# Shaping a nanobody against U-scoloptoxin(16)-Er1a

The target, U-scoloptoxin(16)-Er1a from the centipede Ethmostigmus rubripes: AEGVKKAGQHKDAELCLGSDGLGHRLDEFWYNDDMCQRFLCFKDDEGIMYEQIANCPIAIAEGDCTLKPGTKGHYPDCCPAVECPPEDQKKRKFKRKCFLVNILTTLLTKLVKNLKKNQQ

The starting nanobody: QVQLVESGGGLVQAGGSLRLSCAASGFTFVLLNMAWFRRAPGKEREFVAAIRLIKGKTFYTDSVKGRFTISRDHAKNTVSLQMNSLRPEDTAVYYCAARERYLKVTKEELYDYWGQGTRVTVSA

Folding the sequences together gives this model.
Amino acid sequence: AEGVKKAGQHKDAELCLGSDGLGHRLDEFWYNDDMCQRFLCFKDDEGIMYEQIANCPIAIAEGDCTLKPGTKGHYPDCCPAVECPPEDQKKRKFKRKCFLVNILTTLLTKLVKNLKKNQQ
Amino acid sequence: QVQLVESGGGLVQAGGSLRLSCAASGFTFVLLNMAWFRRAPGKEREFVAAIRLIKGKTFYTDSVKGRFTISRDHAKNTVSLQMNSLRPEDTAVYYCAARERYLKVTKEELYDYWGQGTRVTVSA
């Protein structure tokens, strides 16, 4: 499963061996604030232990949007965020499935230019 | 922001069938459980069915066993509730719920995310 893998076995059967090499209690979150990641170990109904890793979404600022660093603290507050003017929010909803299309929509960015009016 | 959106509710005659769907979006991590709860007019919300998303184990309240089937579509990140042999007593608003922890499936207070609900009316 995406973001989930079998956990290592800890000598203490109540603990899960995390990918950080440390024992963790089941169903309690722990964090790597340097990487802005959150972790959770769980045991399924058949007794198999897993580790789930939550990562920040990939953030790319385009057009008039800016990339803001996350605040200090735990995932997800430490994730970078894209901040856009209100009109860019509408354009983001329009731009689905945009690998090469994002390059093609650079021409559409000129539409957005009308909205920017060079620093209104 | 994570979001659950239910669909498939409606009006159906007793004995009929209805299929509800719940789409999860905005998640960057794997949800571990998804469930359906329902609230009948004038009553408290009650557990209906749940699925463990890793291996697909299912759970049902007794009154729906054999009639309802919960299932998961991994490709669309959706969970469905097939409701057969519907009875007037099944009339309720059905809510999709999800959580990130591997906890008891029937406890509504342990679910982190909720949809807005979809209405199911079963006429006599």
């Amino acid at each position: 499963a995406e973001g989930v893998k079998k956990a290592g076995q800890h000598k203490d059967a109540e603990l899960c061996l995390g990918s950080d090499g440390l024992g963790h209690r089941l169903d309690e979150f722990w964090y790597n604030d340097d990487m802005c990641q959150r972790f959770l170990c769980f045991k399924d109904d058949e007794g198999i232990m897993y580790e789930q890793i939550a990562n920040c979404p990939i953030a790319i600022a385009e057009g008039d949007c800016t990339l803001k660093p996350g605040t200090k603290g735990h995932y997800p507050d430490c994730c970078p965020a894209v901040e856009c003017p209100p009109e860019d929010q509408k354009k983001r909803k329009f731009k689905r499935k945009c690998f090469l299309v994002n390059i093609l929509t650079t021409l559409l960015t000129k539409l957005v230019k009308n909205l920017k009016k060079n620093q209104q | 922001q994570v979001q659950l959106v239910e669909s498939g509710g409606g009006l159906v005659q007793a004995g009929g069938s209805l299929r509800l769907s719940c789409a999860a979006s905005g998640f960057t991590f794997v949800l571990l459980n998804m469930a359906w709860f329902r609230r009948a007019p004038g009553k408290e919300r009650e557990f209906v069915a749940a699925i463990r998303l890793i291996k697909g184990k299912t759970f049902y309240t007794d009154s729906v066993k054999g009639r309802f089937t919960i299932s998961r579509d991994h490709a669309k990140n959706t969970v469905s509730l097939q409701m057969n042999s519907l009875r007037p007593e099944d009339t309720a608003v059905y809510y999709c719920a999800a959580r990130e922890r591997y906890l008891k499936v029937t406890k509504e207070e342990l679910y982190d995310y909720w949809g807005q609900g979809t209405r199911v009316t079963v006429s006599a």

The site on the target spanned strands carrying R38, F42, Y50 and Q52, and loops carrying E2, D27, F29, Y75 and the acidic stretch D44 to E46. Below, target residues are always labelled as such, and the rest are the nanobody's, numbered sequentially rather than by an antibody scheme.

Every structure and change in binding here was computed, and none was checked by experiment. Each mutant was made from, and compared with, the best design so far, called the incumbent.

## CDR1 and the target's E2 and Q52

The first mutant made the CDR1 swaps T28V/V30T in a nanobody that could not be reliably placed on the target. They yielded a far tighter predicted binder, which became the incumbent. T30 made a backbone hydrogen bond to target Q52 and rested against target A54 and Y75, while V28 found no lasting partner. That points to position 30, though neither swap was tested alone.

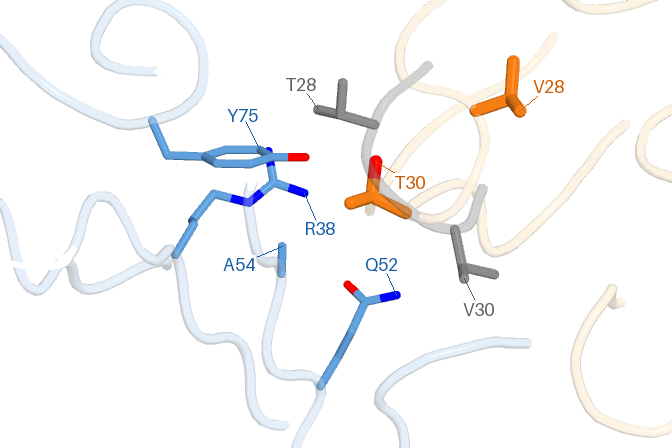
T28V/V30T with the old binder laid onto the new pose: old side chains in gray, new in orange, and target R38, Q52, A54 and Y75 in blue. Each close-up shows one of several predicted models, with close polar atoms joined by dashes; some don't hold up in repeat predictions, and the text doesn't count them.

F29S/K104E replaced a ring that grazed target E2, Y75 and their neighbors, and a CDR3 lysine with no stable contact. Predicted affinity rose slightly, and both swaps were kept. S29 paired backbone to backbone with target E2, while E104 stayed free. A smaller side chain may have let the main chains approach.

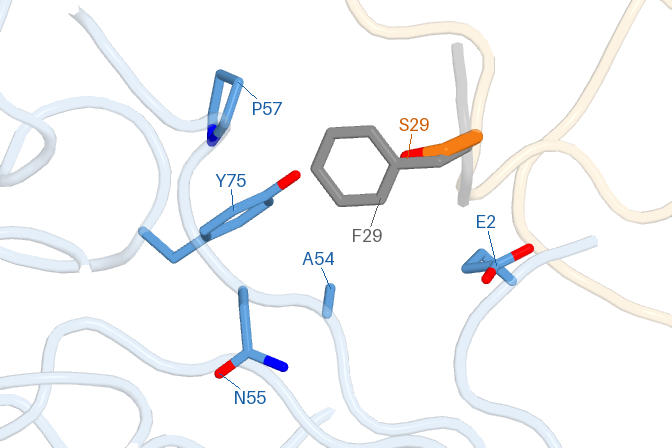
F29S beside target E2, A54, N55, P57 and Y75.

## The acidic loops and the Q52 strand

K55N/R101N changed two basic residues. K55, in CDR2, had formed salt bridges with target D44 and E46 and a hydrogen bond with target Y50. R101, in CDR3, had bonded to the target's D27 backbone and leaned on its F29. In the model, the pair appeared to compromise binding. Both asparagines only brushed the target, perhaps for lack of reach.

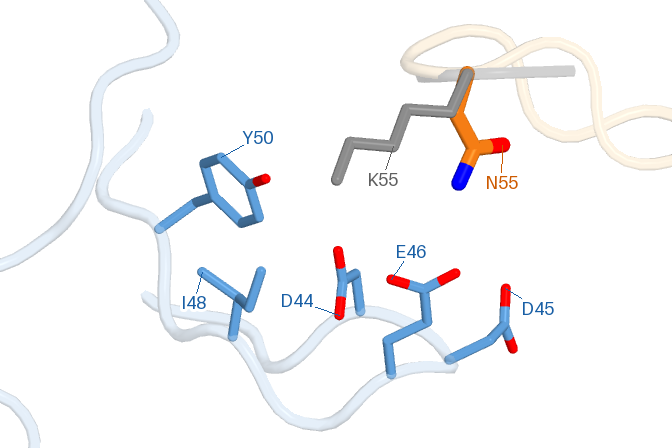
K55N beside target D44, D45, E46, I48 and Y50.

V28T/T30S altered the unengaged V28 and the threonine touching target Q52 and A54. For predicted binding, this was a step backward. S30 kept the backbone bond but lost target A54, and the bond from S29 to target E2 disappeared. Threonine's methyl group may have helped seat the loop.

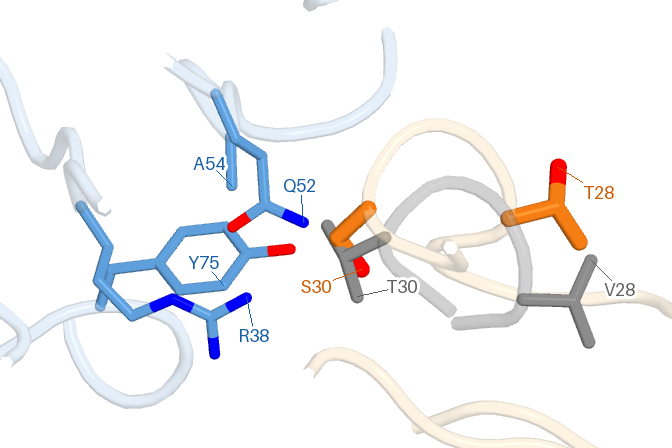
V28T/T30S beside target R38, Q52, A54 and Y75.

T30M/L103R changed the same threonine and a leucine that held target D27 through packing and a backbone hydrogen bond. The modelled mutant seemed no different as a binder. M30 kept the backbone bond to target Q52, and R103 formed a salt bridge with target D27, possibly offset by the hydrogen bonds Y102 lost.

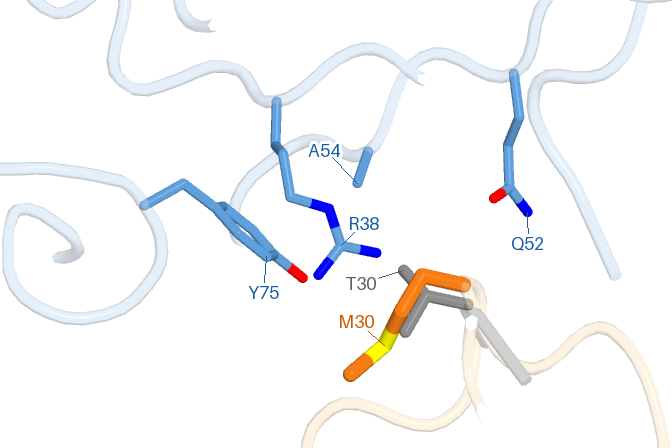
T30M beside target R38, Q52, A54 and Y75.

R101F/L103P replaced two residues hydrogen-bonded to target D27. It yielded a binder predicted to match the incumbent. Both bonds went, but F101 lay against target D27, F29 and L40, and P103 still touched target D27. Nonpolar contact may have made up the difference.

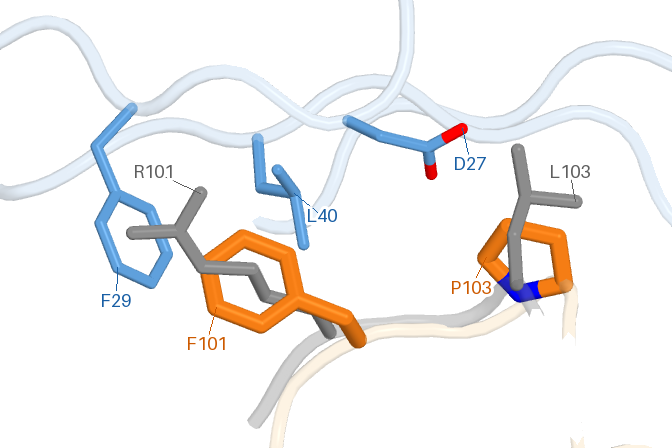
R101F/L103P beside target D27, F29 and L40.

L31I/K55G changed a leucine skimming target A1 and the lysine bridging target D44 and E46. Computed affinity stayed about at baseline. I31 remained marginal and G55 made no lasting contact, while R52 settled against target D45. The lysine's salt bridges were apparently dispensable in this setting.

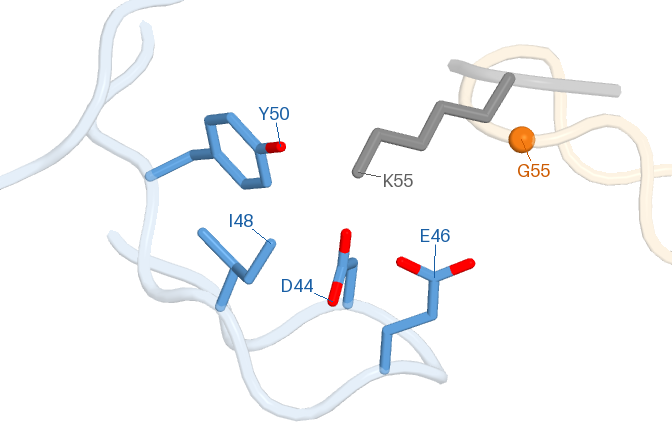
K55G beside target D44, E46, I48 and Y50.

T30W put a large ring where threonine had met target Q52 and A54. The swap appeared neutral in the prediction. W30 kept the backbone bond, spread across target E2, Q52, A54 and N55, and hydrogen-bonded to target Y75. There was evidently room for bulk, but broader contact brought no clear benefit.

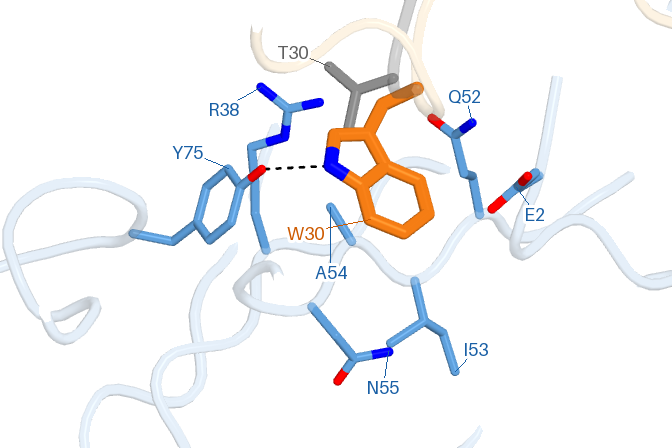
T30W beside target E2, R38, Q52, I53, A54, N55 and Y75.

R99N shortened a CDR3 arginine that only grazed target D27. For predicted binding, it was neither a gain nor a loss. N99 had no stable partner, consistent with a peripheral position, although Y102 and L103 shed some contacts.

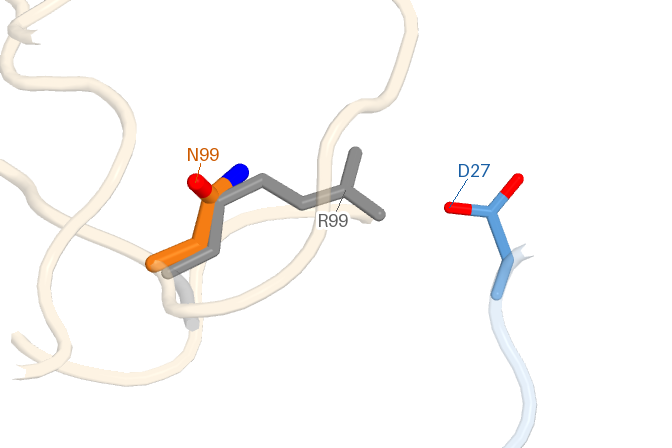
R99N beside target D27.

## Around the target's F29 and R38

S29Y/R101T changed the serine paired with target E2 and the arginine spanning target D27 and F29. Modelled in the complex, this mutant seemed a weaker binder. Y29 still touched target E2, and T101 target F29, but both hydrogen bonds vanished and Y102 lost contacts with target D27 and D45. Either swap could have been responsible.

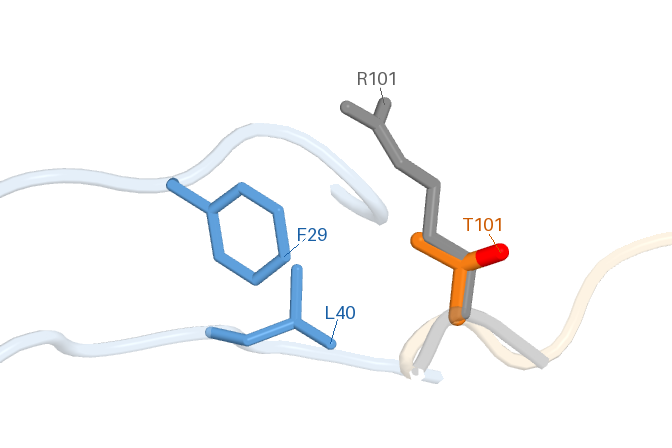
R101T beside target F29 and L40, with the old binder laid onto the new pose.

E100Y replaced a CDR3 glutamate that formed a salt bridge with target R38. It yielded a tighter predicted binder and was carried forward. Y100 lay against both target F29 and R38, and T30 gained a hydrogen bond to that arginine. An aromatic ring can cover a phenylalanine and an arginine's flat face, which probably suited this patch better than charge pairing alone.

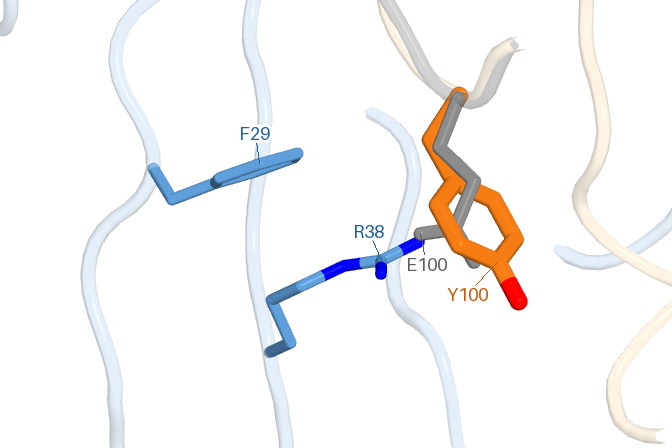
E100Y beside target F29 and R38.

## The target's F42 and N-terminus

R101Y/Y102M swapped the arginine on target F29 and a tyrosine that lay along target F42 to D45, hydrogen-bonding to the latter. Against the new incumbent, predicted affinity fell sharply. Y101 merely brushed target D27, and M102 retained only target F42. Losing the tyrosine's broad footprint is a plausible cause, though it was not isolated.

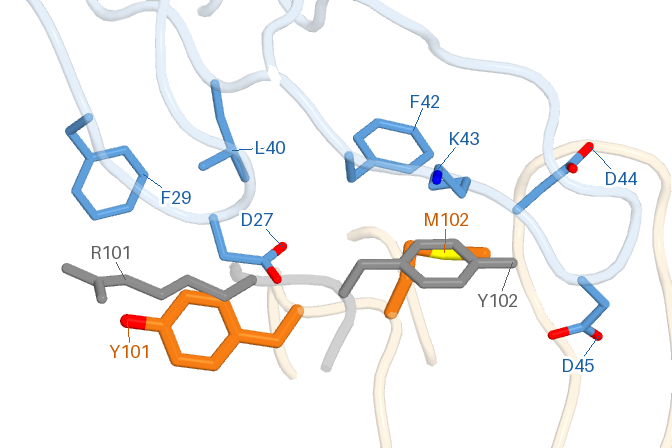
R101Y/Y102M beside target D27, F29, L40 and F42 to D45.

L53I altered a CDR2 leucine whose backbone bonded to that of target A1. In the model, it appeared to weaken binding slightly. I53 touched target A1 without the hydrogen bond, perhaps because branching close to the main chain disturbed the alignment.

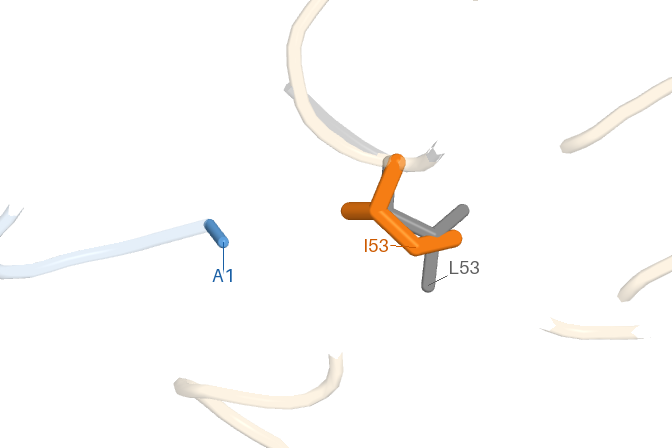
L53I beside target A1.

L32F/N33G changed a CDR1 leucine nestled against target F42 and Q52, and an asparagine with no stable contact. For predicted binding, it was a large step backward. F32 additionally reached target A1 and L40, but F27, K55 and Y100 lost contact with target Y75, Y50 and F29, respectively. The ring may have displaced its neighbors, or glycine may have loosened the loop.

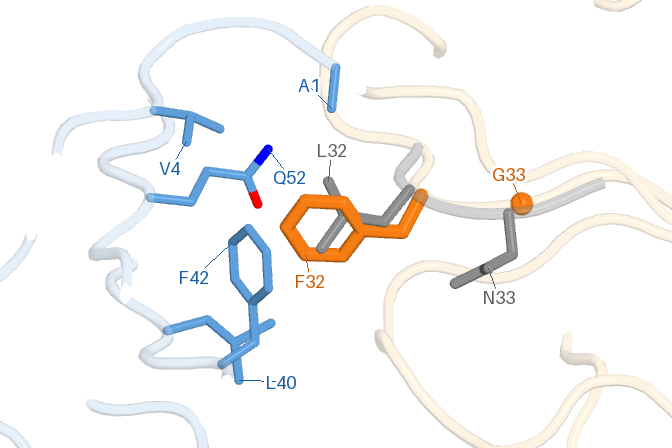
L32F/N33G beside target A1, V4, L40, F42 and Q52.

## From the target's R38 to its acidic loops

T30A/Y100E replaced the threonine touching target R38, Q52 and A54 and the tyrosine covering target F29 and R38. The modelled mutant seemed a weaker binder. A30 kept only the backbone bond, and E100 regained its salt bridge without reaching target F29. This fit the earlier preference for a ring at 100, though alanine may have contributed.

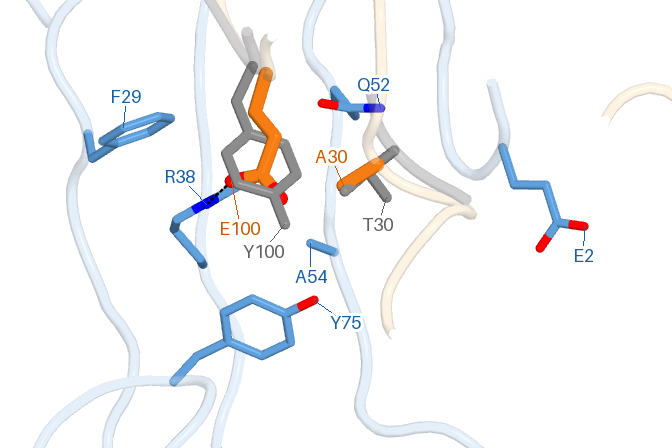
T30A/Y100E beside target E2, F29, R38, Q52, A54 and Y75.

K55I/F59Y changed the lysine bonded to target D44 and Y50 and a phenylalanine skimming target D45. It yielded a far looser predicted binder that could no longer be reliably placed, leaving no contacts to explain the result. Since glycine had been tolerated at 55, lost charge alone seems insufficient. A branched, greasy residue may suit this loop poorly, or Y59 may have interfered.

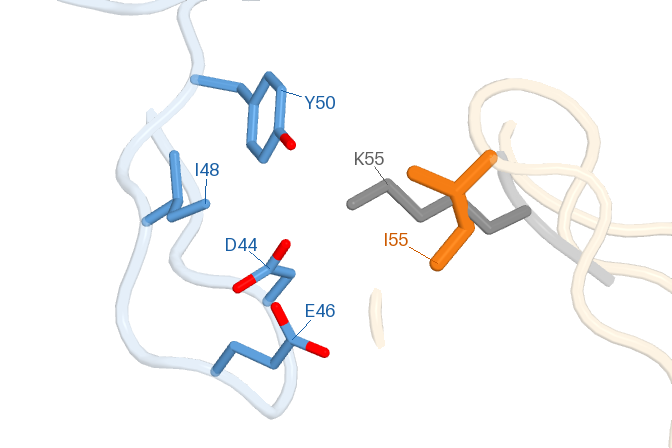
K55I beside target D44, E46, I48 and Y50.

L103H swapped the leucine resting on target D27. It lowered predicted affinity relative to the incumbent. H103 still touched target D27, and arginine and proline had been tolerated here in earlier pairs, so the contacts offered no clear explanation.

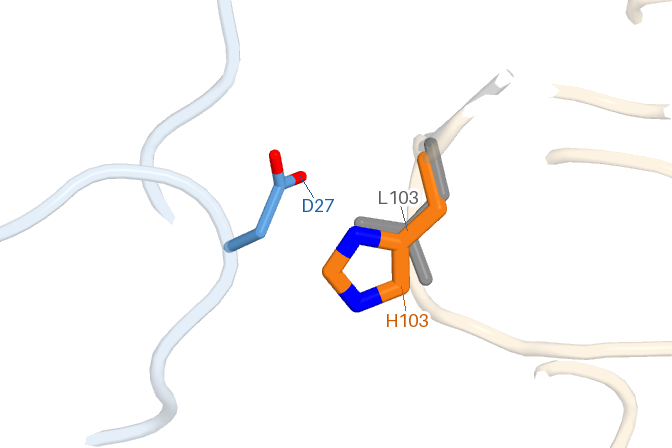
L103H beside target D27.

## The whole interface

The best design was the E100Y mutant, carrying T28V/F29S/V30T/E100Y/K104E in all. It had a confidently modelled interface and was predicted to bind far better than the start.

Its sequence: QVQLVESGGGLVQAGGSLRLSCAASGFVSTLLNMAWFRRAPGKEREFVAAIRLIKGKTFYTDSVKGRFTISRDHAKNTVSLQMNSLRPEDTAVYYCAARYRYLEVTKEELYDYWGQGTRVTVSA

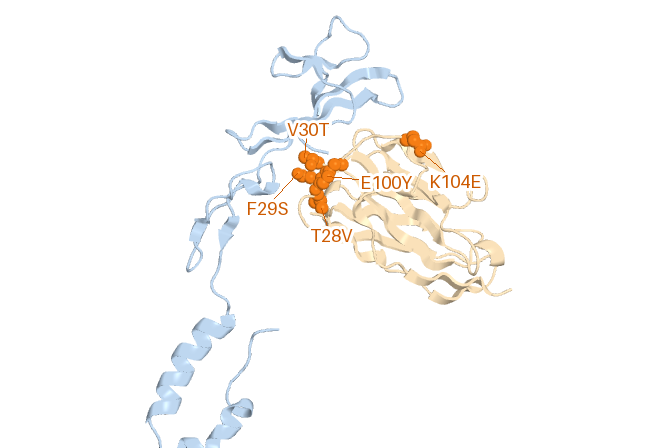
The final complex, with the target pale blue, the binder pale orange and side chains that differ from the start as orange spheres.

The predictions favored a binder that combined backbone hydrogen bonds with well-placed aromatic rings. In CDR1, that meant a small serine at 29 pairing with target E2 and threonine at 30 against target R38, Q52 and A54, with larger residues tolerated at 30. F27 covered target P57, Y75 and P76, and L32 met target F42 and Q52. In CDR2, leucine at 53 allowed backbone pairing with target A1, I54 supplied nonpolar contact, and the basic R52 and K55 faced target D45 and D44. In CDR3, tyrosine at 100 over target F29 and R38 was the one gain traced to a single swap, while Y102 covered target F42 to D45.

The predictions argued against histidine at 103 and, mildly, isoleucine at 53. On the less certain evidence of paired swaps, they also disfavored shrinking T30, returning a ring to 29, putting a short polar residue at 101, and especially R101Y/Y102M, L32F/N33G and K55I/F59Y. Extra salt bridges or added bulk were not enough by themselves to improve predicted binding.